The residue that stands out on this site is a phenylalanine on a surface strand, with a glycine on either side of it in the strand and the loop beyond. Around it lie helices that mix oily side chains with lysines, arginines and aspartates, so a binder here meets both grease and charge. The target is a DUF4262 domain-containing protein from Betaproteobacteria, and the binder is a 63-residue miniprotein. Every structure and every effect on binding described here is computed, not measured at the bench.

Target sequence: MSISPEQRHENDERVKRDIEKFGCHVVGVFGKTSDEPDFAYSIGIQQTTGSPEAIVVGLSVKLGHVLIMKYLDQVQSGKIFSRGSPYHGFLEGCSVYFEPVEKEALAEYTFGCERYYRNRPFNIVQIVYPTPSGVWPWEETASAQFVRLQPMLGRLRPDRP

Starting binder: MRSADDEDERGRPVLVLSPELYYANGYDAGNYANMTDDELARLESSPEAYARYRRYRAERERR

Folding the sequences together gives this model.
């Protein structure tokens, strides 16, 4: 169902205000069925910091929002997150990875970035989390359910030969 | 072409997640960590978008 032109304008202005004031705008997206994951992503982090936008897939949109804001705070202070390395401080009790998202996935997930950036190219990193037992979605032992919950939007197994 | 305002291009419901609310409540205070997805949706969405979200959640739960 489309929204009115007035509501669309209001939403666009809110995106601009958030980016100007905070350095980003955050969108939560709900899966259409119980088989599709929820996800959250940023708009504007690249414009204000030079670092990629971020997406979190499979966690609640509330928790994804927290991870994205933690990422923003870190990159605003100059932190660089390298692919293939684990980082702590985002989720209690585990590390996360920051993995580049491939162009084809951008077109399927981050429509708000496409609307905001238009003809300007942008990059996104996926914040990747493990199961409570420490299994990553790219591991051979990852269950089909976990892989479906957190599809890798870029290359698999970024840190192993 | 639709944006991420109310539904995305694939018809998935969208919710704006306010940086303002995150910072105003202190991100370490646990306010965000203790809010449900429904509470966040109520606070951050237009009344029309919230109603669409509630219908979508109800349909999803029936599956």
């Amino acid at each position: 169902m489309s929204i009115s032109p007035e509501q669309r304008h209001e939403n666009d202005e809110r995106v601009k205000r958030d980016i100007e004031k905070f350095g980003c705008h955050v969108v939560g997206v709900f899966g259409k069925t119980s088989d599709e994951p929820d996800f959250a992503y940023s708009i504007g982090i690249q414009q204000t910091t030079g670092s990629p936008e971020a997406i979190v897939v499979g966690l609640s949109v509330k928790l994804g929002h927290v991870l994205i804001m933690k990422y923003l705070d870190q990159v605003q202070s100059g932190k660089i997150f390298s692919r293939g390395s684990p980082y702590h401080g985002f989720l209690e009790g585990c590390s996360v990875y920051f993995e580049p998202v491939e162009k084809e996935a951008l077109a399927e997930y981050t429509f708000g970035c496409e609307r905001y950036y238009r003809n300007r190219p942008f990059n996104i990193v996926q914040i990747v989390y493990p199961t409570p037992s420490g299994v990553w979605p790219w591991e051979e032992t990852a269950s089909a359910q976990f892989v479906r919950l957190q599809p890798m939007l870029g290359r698999l197994r970024p840190d192993r030969p | 072409m639709r944006s991420a305002d109310d539904e995305d291009e694939r018809g998935r419901p969208v919710l704006v997640l306010s940086p303002e609310l995150y910072y105003a409540n202190g991100y370490d205070a646990g306010n965000y960590a203790n809010m449900t997805d429904d509470e966040l949706a109520r606070l951050e969405s237009s009344p029309e978008a919230y109603a669409r979200y509630r219908r979508y959640r109800a349909e999803r739960e029936r599956r």

The phenylalanine is the target's Phe30. The starting binder has no placement on the target that the modelling supports with confidence. Each design below edits the best sequence so far, called the parent sequence.

## S3T, P13L and V16Q

Basically, S3T, P13L and V16Q together push predicted binding upward. With no trustworthy starting pose, there are no old contacts to compare. In the new model, the binder's Leu13 lies on a strand, pairs backbone to backbone with the target's Phe30 and rests against its ring. Gln16, further along that strand, sits against Arg14 and hydrogen-bonds to His25, while Thr3 only grazes Arg14. Leucine probably suits Phe30 because both are hydrophobic, though the three edits aren't separated. All three join the parent sequence.

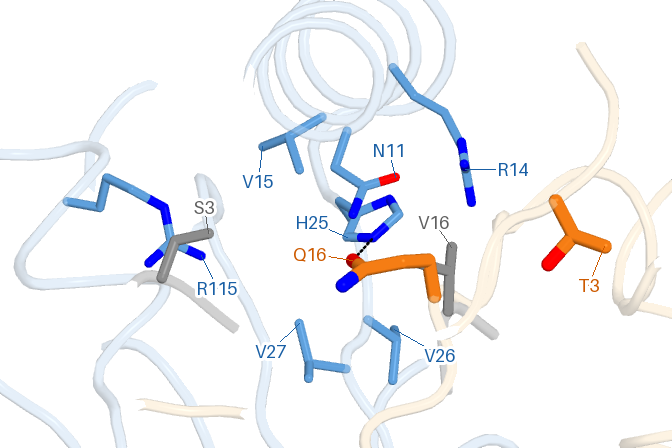
S3T and V16Q in close-up, with the old side chains gray, the new ones orange and target residues including Asn11, Arg14 and His25 blue. Throughout, dashed lines are the polar contacts of just the one model drawn; the description keeps to bonds found in a majority of the models.

## G11W, L17H and Y22E

What is modelled in this case is G11W with L17H and Y22E, and the set appears to impair binding to the target badly. In the parent sequence, Leu17 pairs with the backbone of Val26 and nestles among Val26, Val61 and His65. Tyr22, on the binder's first helix, covers Val66 and Met69, and Gly11 lies near Lys32. The edited binder has no reliable pose, so its new contacts can't be read. One likely problem is Glu22, which brings a charge to an oily patch. The parent stays as it was.

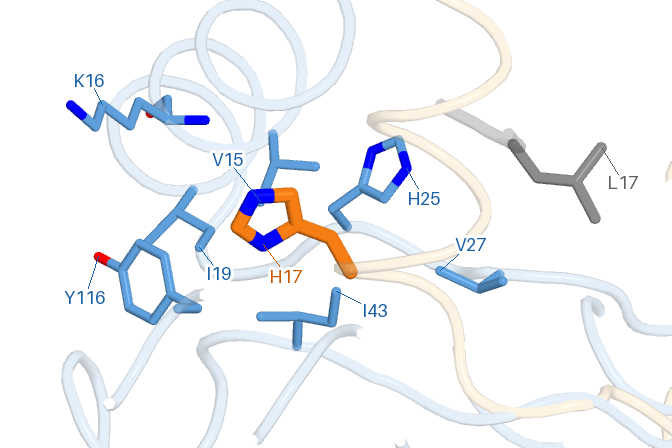
L17H in close-up, laid onto the earlier pose, with target residues including His25 and Val27.

## D8L and L15H

Carrying D8L and L15H, the binder is probably weaker than the parent sequence. Before the edits, loop residue Asp8 leans on the target's Phe111, and Leu15 pairs with the backbone of Gly28 while its side chain covers Phe30. Afterward, neither position has a dependable contact. Histidine is more polar than leucine, which may suit the Phe30 surface less well, but D8L could share the blame. Neither edit is kept.

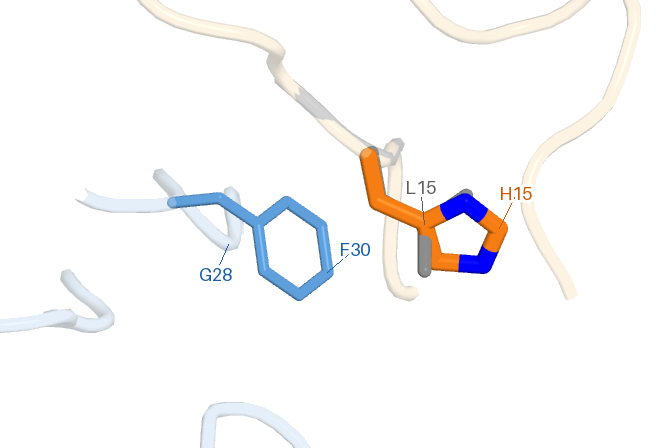
L15H in close-up, with the target's Gly28 and Phe30.

## E9P and Y23R

With E9P and Y23R, this binder is predicted to grip the target better. Tyr23, on the first helix, touches Phe22, Met69 and Asp73 and hydrogen-bonds to Asp73. Arg23 gives up Met69 but stays on Phe22 and forms a salt bridge with Asp73. Position 9 rests on Phe111 with either residue. The whole pose also shifts, bringing Glu7 onto Ile3 and Asn11. A positive side chain facing a negative one is a plausible part of the gain. Both edits are carried forward.

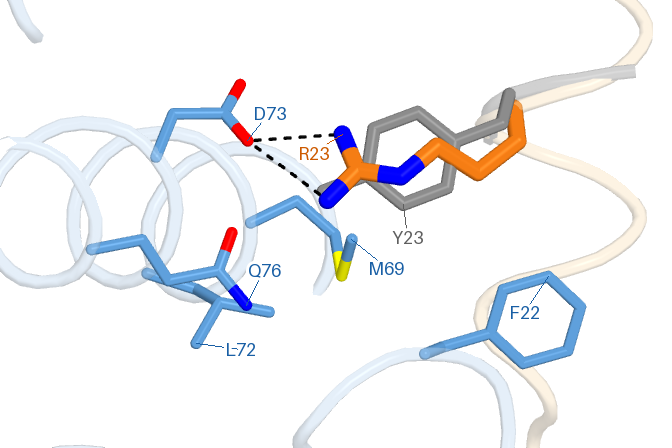
Y23R in close-up, with the target's Phe22, Met69, Leu72, Asp73 and Gln76.

## L15A and R60Y

Carrying L15A and R60Y, the binder forms a predicted interaction with the target that is far weaker than the parent's. Ala15 still pairs with Gly28 and still touches Phe30. The visible loss is at position 60, on the last helix. Arg60 hydrogen-bonds to the backbone of Gly31, lies along Lys32 and Thr33, and forms a salt bridge with Asp38; Tyr60 holds none of these. Tyrosine carries no positive charge to offer Asp38, which may matter, although the pose moves and the edits come as a pair. The parent is unchanged.

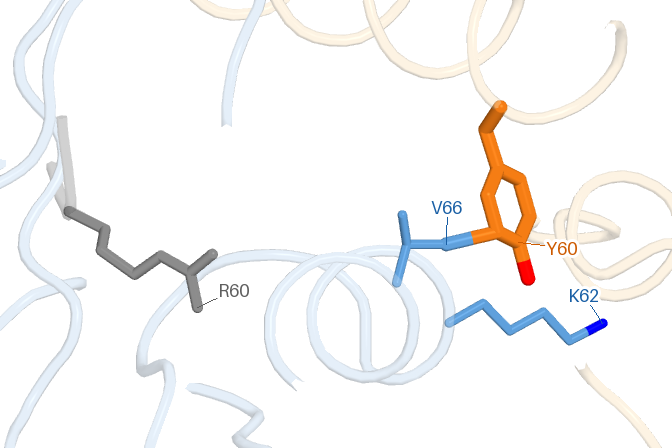
R60Y in close-up, the old binder laid onto the new pose, with the target's Lys62 and Val66.

## R10G and D28G

Basically, R10G and D28G push predicted binding upward. On paper this is a surprise. Arg10, in a loop, forms salt bridges with the target's Glu36 and Glu108, and Gly10 keeps only the backbone hydrogen bond to Lys32. Position 28 has no lasting contact before or after. Elsewhere, Arg12 settles onto Lys32, while Tyr32 loses a hydrogen bond to His65. The contacts don't account for the improvement. Both glycines enter the parent sequence.

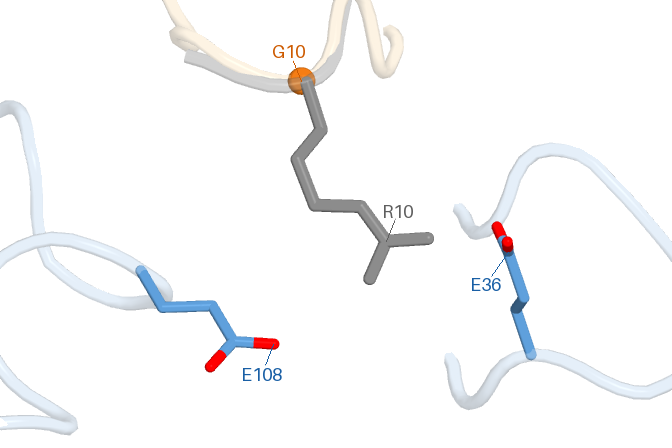
R10G in close-up, with the target's Glu36 and Glu108.

## A4G and R57I

What is modelled in this case is A4G with R57I, and the pair appears to leave binding to the target about the same. Position 4 merely brushes Arg8 with either residue. On the last helix, both Arg57 and Ile57 lie against Phe30, so isoleucine's hydrophobic side chain seems an adequate stand-in there. Leu15 loses its touch on Gly28 without a clear penalty. The parent keeps Ala4 and Arg57.

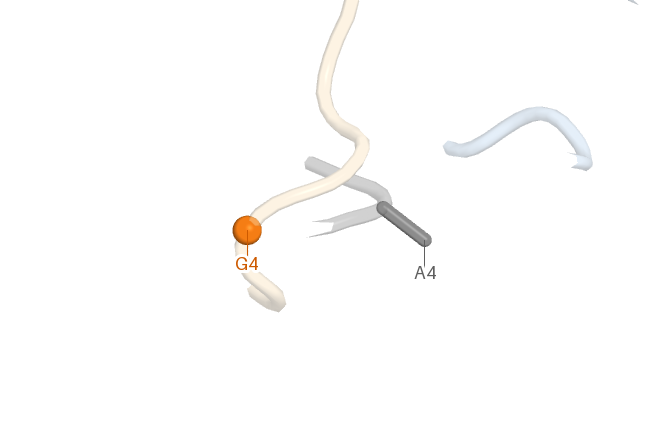
A4G in close-up, the old binder laid onto the new pose, with no target residue near enough to draw.

## L15H, Y22W and L40Y

Carrying L15H, Y22W and L40Y, the binder is probably a much weaker one than the parent sequence. The parent's Leu15 pairs with Gly28 and covers Phe30, Tyr22 sits over Val66 and Met69, and Leu40, on the second helix, rests on Lys62. With all three replaced, the model no longer settles on a pose. Histidine's polarity beside Phe30 may again be a poor match, but nothing here isolates it from the two bulky aromatic replacements. None of the three is retained.

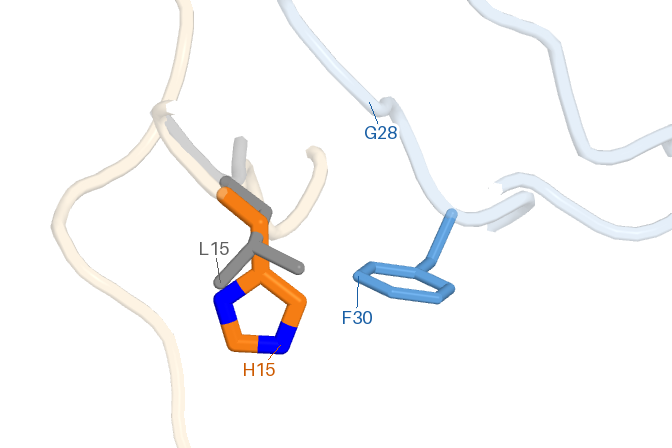
L15H in close-up, with the target's Gly28 and Phe30.

## Y32A and D37N

With Y32A and D37N, this binder is predicted to grip the target far worse. Tyr32 lies in a loop over Lys62 and Val66, and its backbone hydrogen-bonds to Lys62; Ala32 keeps only a faint touch on Lys62. Asp37, on the second helix, packs against Phe30, Ser60 and Val61, and its side chain bonds to the backbone of Val61 and Lys62. Asn37 keeps just the bond to Lys62. Alanine is probably too small to cover what tyrosine covers. The parent retains Tyr32 and Asp37.

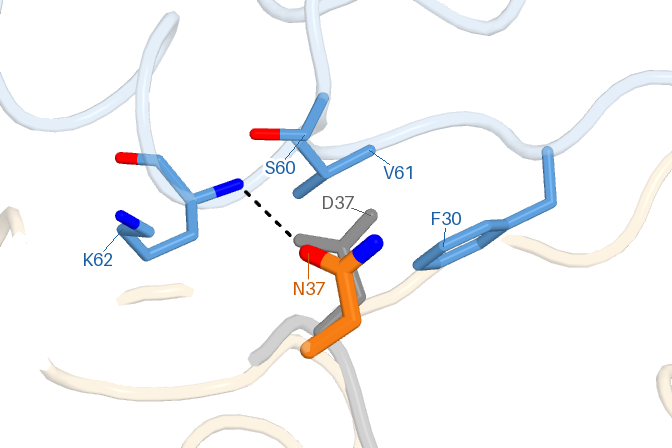
D37N in close-up, with the target's Phe30, Ser60, Val61 and Lys62.

## L17D and R57Y

Carrying L17D and R57Y, the binder forms a predicted interaction with the target that is far weaker than the parent's. Yet Asp17 looks busy: it keeps its backbone pairing with Val26, still touches Val26 and His65, and adds hydrogen bonds to His65. Tyr57, by contrast, loses Phe30, and as the pose shifts Asp37 leaves Phe30 too. Less cover over that ring may explain part of the drop. Neither edit carries over.

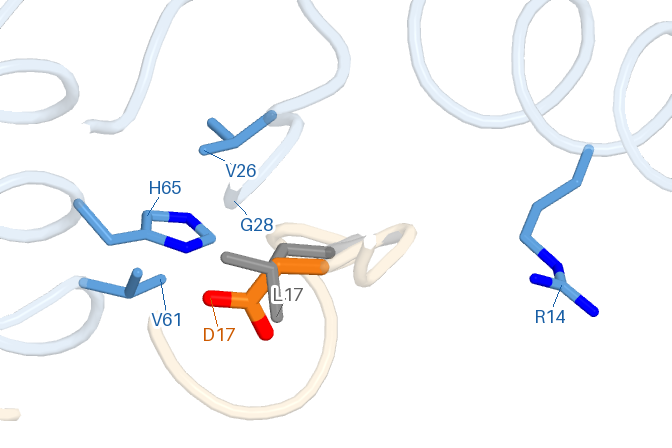
L17D in close-up, with the target's Arg14, Val26, Gly28, Val61 and His65.

## Q16E and R23D

Basically, Q16E and R23D push predicted binding sharply downward. In the parent sequence, Gln16 sits on Asn11, hydrogen-bonds to His25 through its side chain and to Arg14 through its backbone, while Arg23 pairs with Asp73. The edited binder has no credible pose. Asp23 would set a negative charge near Asp73, a likely source of repulsion, though Q16E may contribute. The parent keeps both original residues.

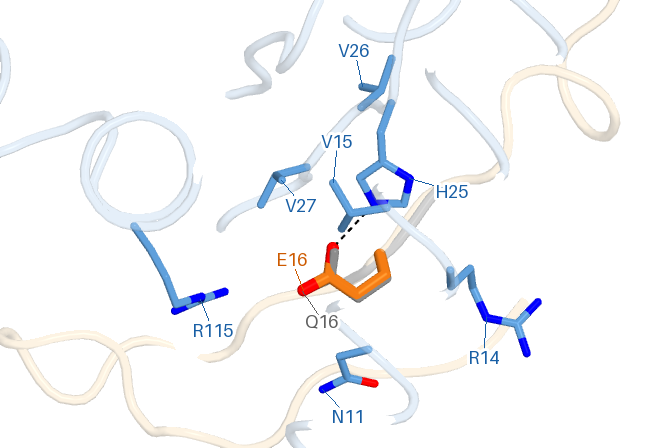
Q16E in close-up, with target residues including Asn11, Arg14 and His25.

## L17F, A33H and R60M

What is modelled in this case is L17F with A33H and R60M, and the trio appears to impair binding to the target. Phe17 keeps its pairing with Val26 but trades His65 for Gly28 and Val61. His33 keeps its backbone bond to Lys62 and adds Val66. Met60 still lies along Lys32 and Thr33 but loses Gly31 and the salt bridge to Asp38. Methionine's lack of charge is a reasonable suspect, not a proven one. The parent is untouched.

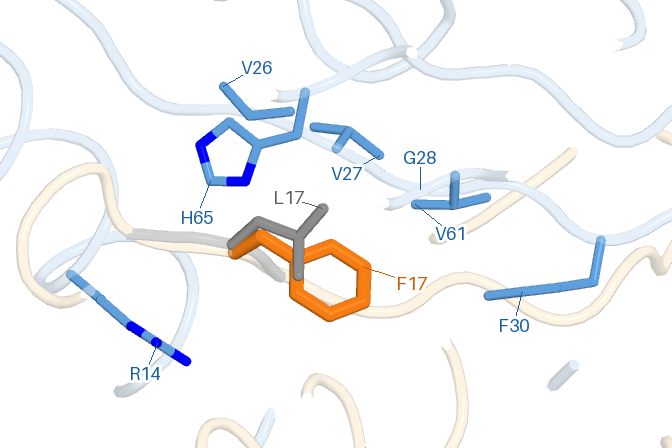
L17F in close-up, with target residues including Val26, Phe30, Val61 and His65.

## L17N, Y22V and Y56M

Carrying L17N, Y22V and Y56M, the binder is probably much weaker than the parent sequence. Asn17 and Val22 hold their old contacts and even add some with His65. Position 56, on the last helix, changes most. Tyr56 covers Met1, Phe30, Gly31 and Lys32, and its side chain hydrogen-bonds to the backbone of the last three; Met56 has no lasting contact. Methionine can't replace tyrosine's polar hydroxyl, a possible factor in a pose that also shifts. All three edits are dropped.

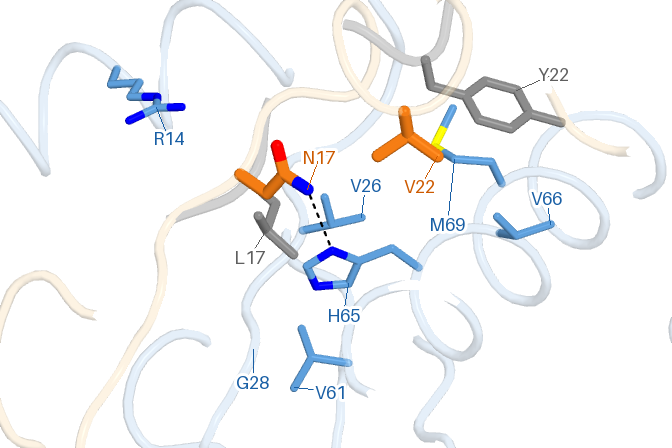
L17N and Y22V in close-up, with target residues including Val26, His65, Val66 and Met69.

## R23N and M35Q

With R23N and M35Q, this binder is predicted to grip the target far worse. Gln35, in a loop, actually gains a hydrogen bond and closer packing with Lys62. Asn23 loses the salt bridge with Asp73 and only skims Phe22 and Met69. Asparagine is neutral, so it can't answer Asp73's charge, which probably hurts. The parent keeps Arg23 and Met35.

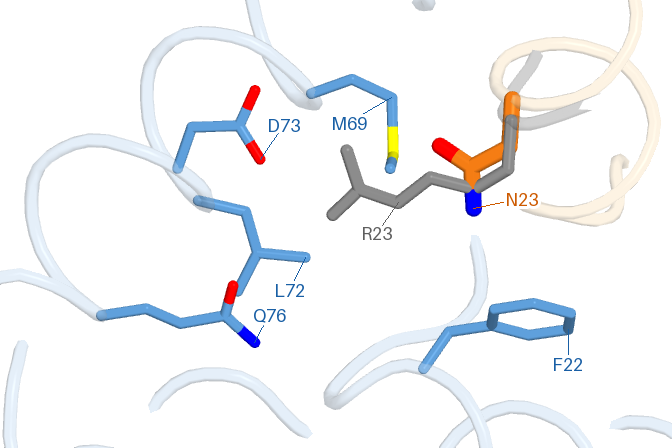
R23N in close-up, with the target's Phe22, Met69, Leu72, Asp73 and Gln76.

## A29S and A51E

Carrying A29S and A51E, the binder forms a predicted interaction with the target that is stronger than the parent's. Neither loop position 29 nor helix position 51 has a lasting contact with the target, before or after. The one recorded change is that Tyr32 hydrogen-bonds to His65, which is too little to explain the result. Both edits join the parent sequence.

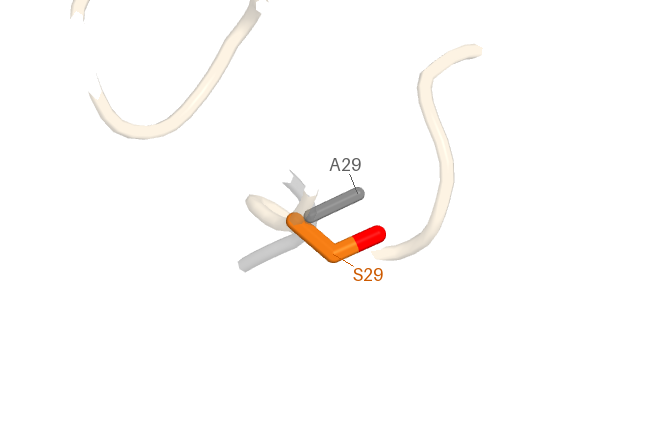
A29S in close-up, with no target residue near enough to draw.

## Q16H and Y56F

Basically, Q16H and Y56F push predicted binding downward. His16 keeps all of Gln16's contacts and packs on His25 as well. Phe56 stays against Phe30, Gly31 and Lys32 but loses Met1 and the hydrogen bonds to the target's backbone. Phenylalanine lacks tyrosine's hydroxyl, which may be the cost, although Arg12 also leaves Lys32. The parent stands.

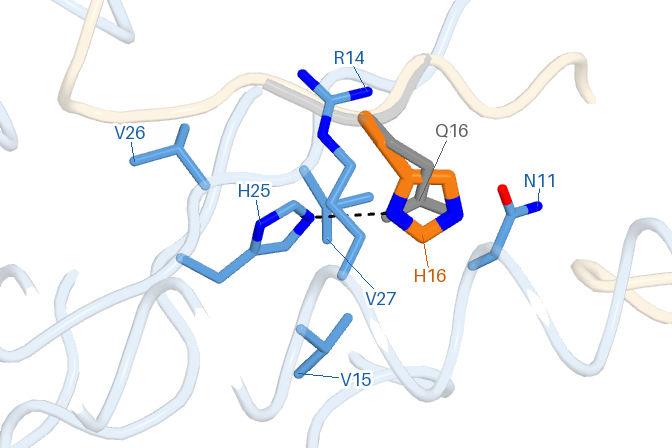
Q16H in close-up, with the target's Asn11, Arg14, Val15, His25, Val26 and Val27.

## What this target wants from a binder

The best design overall is the parent with A29S and A51E added, predicted to bind far better than the starting sequence.

Final binder: MRTADDEDPGGRLVLQLSPELYRANGYGSGNYANMTDDELARLESSPEAYERYRRYRAERERR

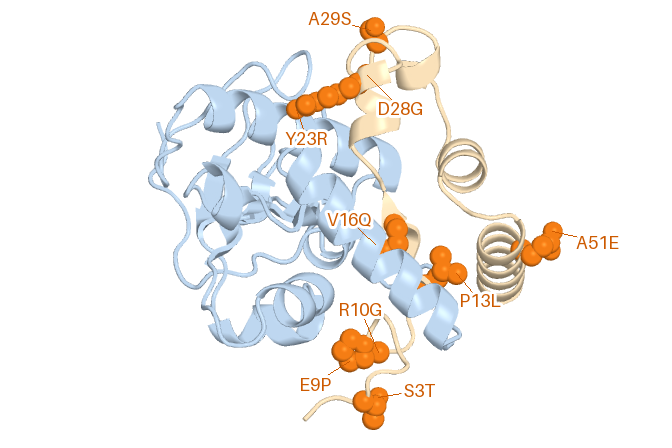
The whole final complex, target pale blue and binder pale orange, with side chains that differ from the start as orange spheres.

The predictions favor a hydrophobic strand against the target's strand: Leu13 and Leu15 at Phe30, and Leu17 by Val26 and His65. Every replacement tried at 15 or 17 belongs to a losing set, even where contacts survive. Between them, Gln16 looks worth keeping for Arg14 and His25.

On the helices, position 23 favors a positive side chain for Asp73, and position 60 favors arginine for Asp38. Position 56 favors tyrosine, which joins an aromatic ring to a hydroxyl, and Tyr22 and Tyr32 cover the patch around Val66. Asp37 seems useful despite sitting near Asp38. Position 57 looks more forgiving, since isoleucine passes there.

What to avoid is an acid facing Asp73, or a neutral side chain where arginine meets an aspartate. These lessons remain tentative because every edit came with at least one other. Contact lists also have limits: Arg10 gives up two salt bridges in a design that improves, and A29S and A51E help without touching the target.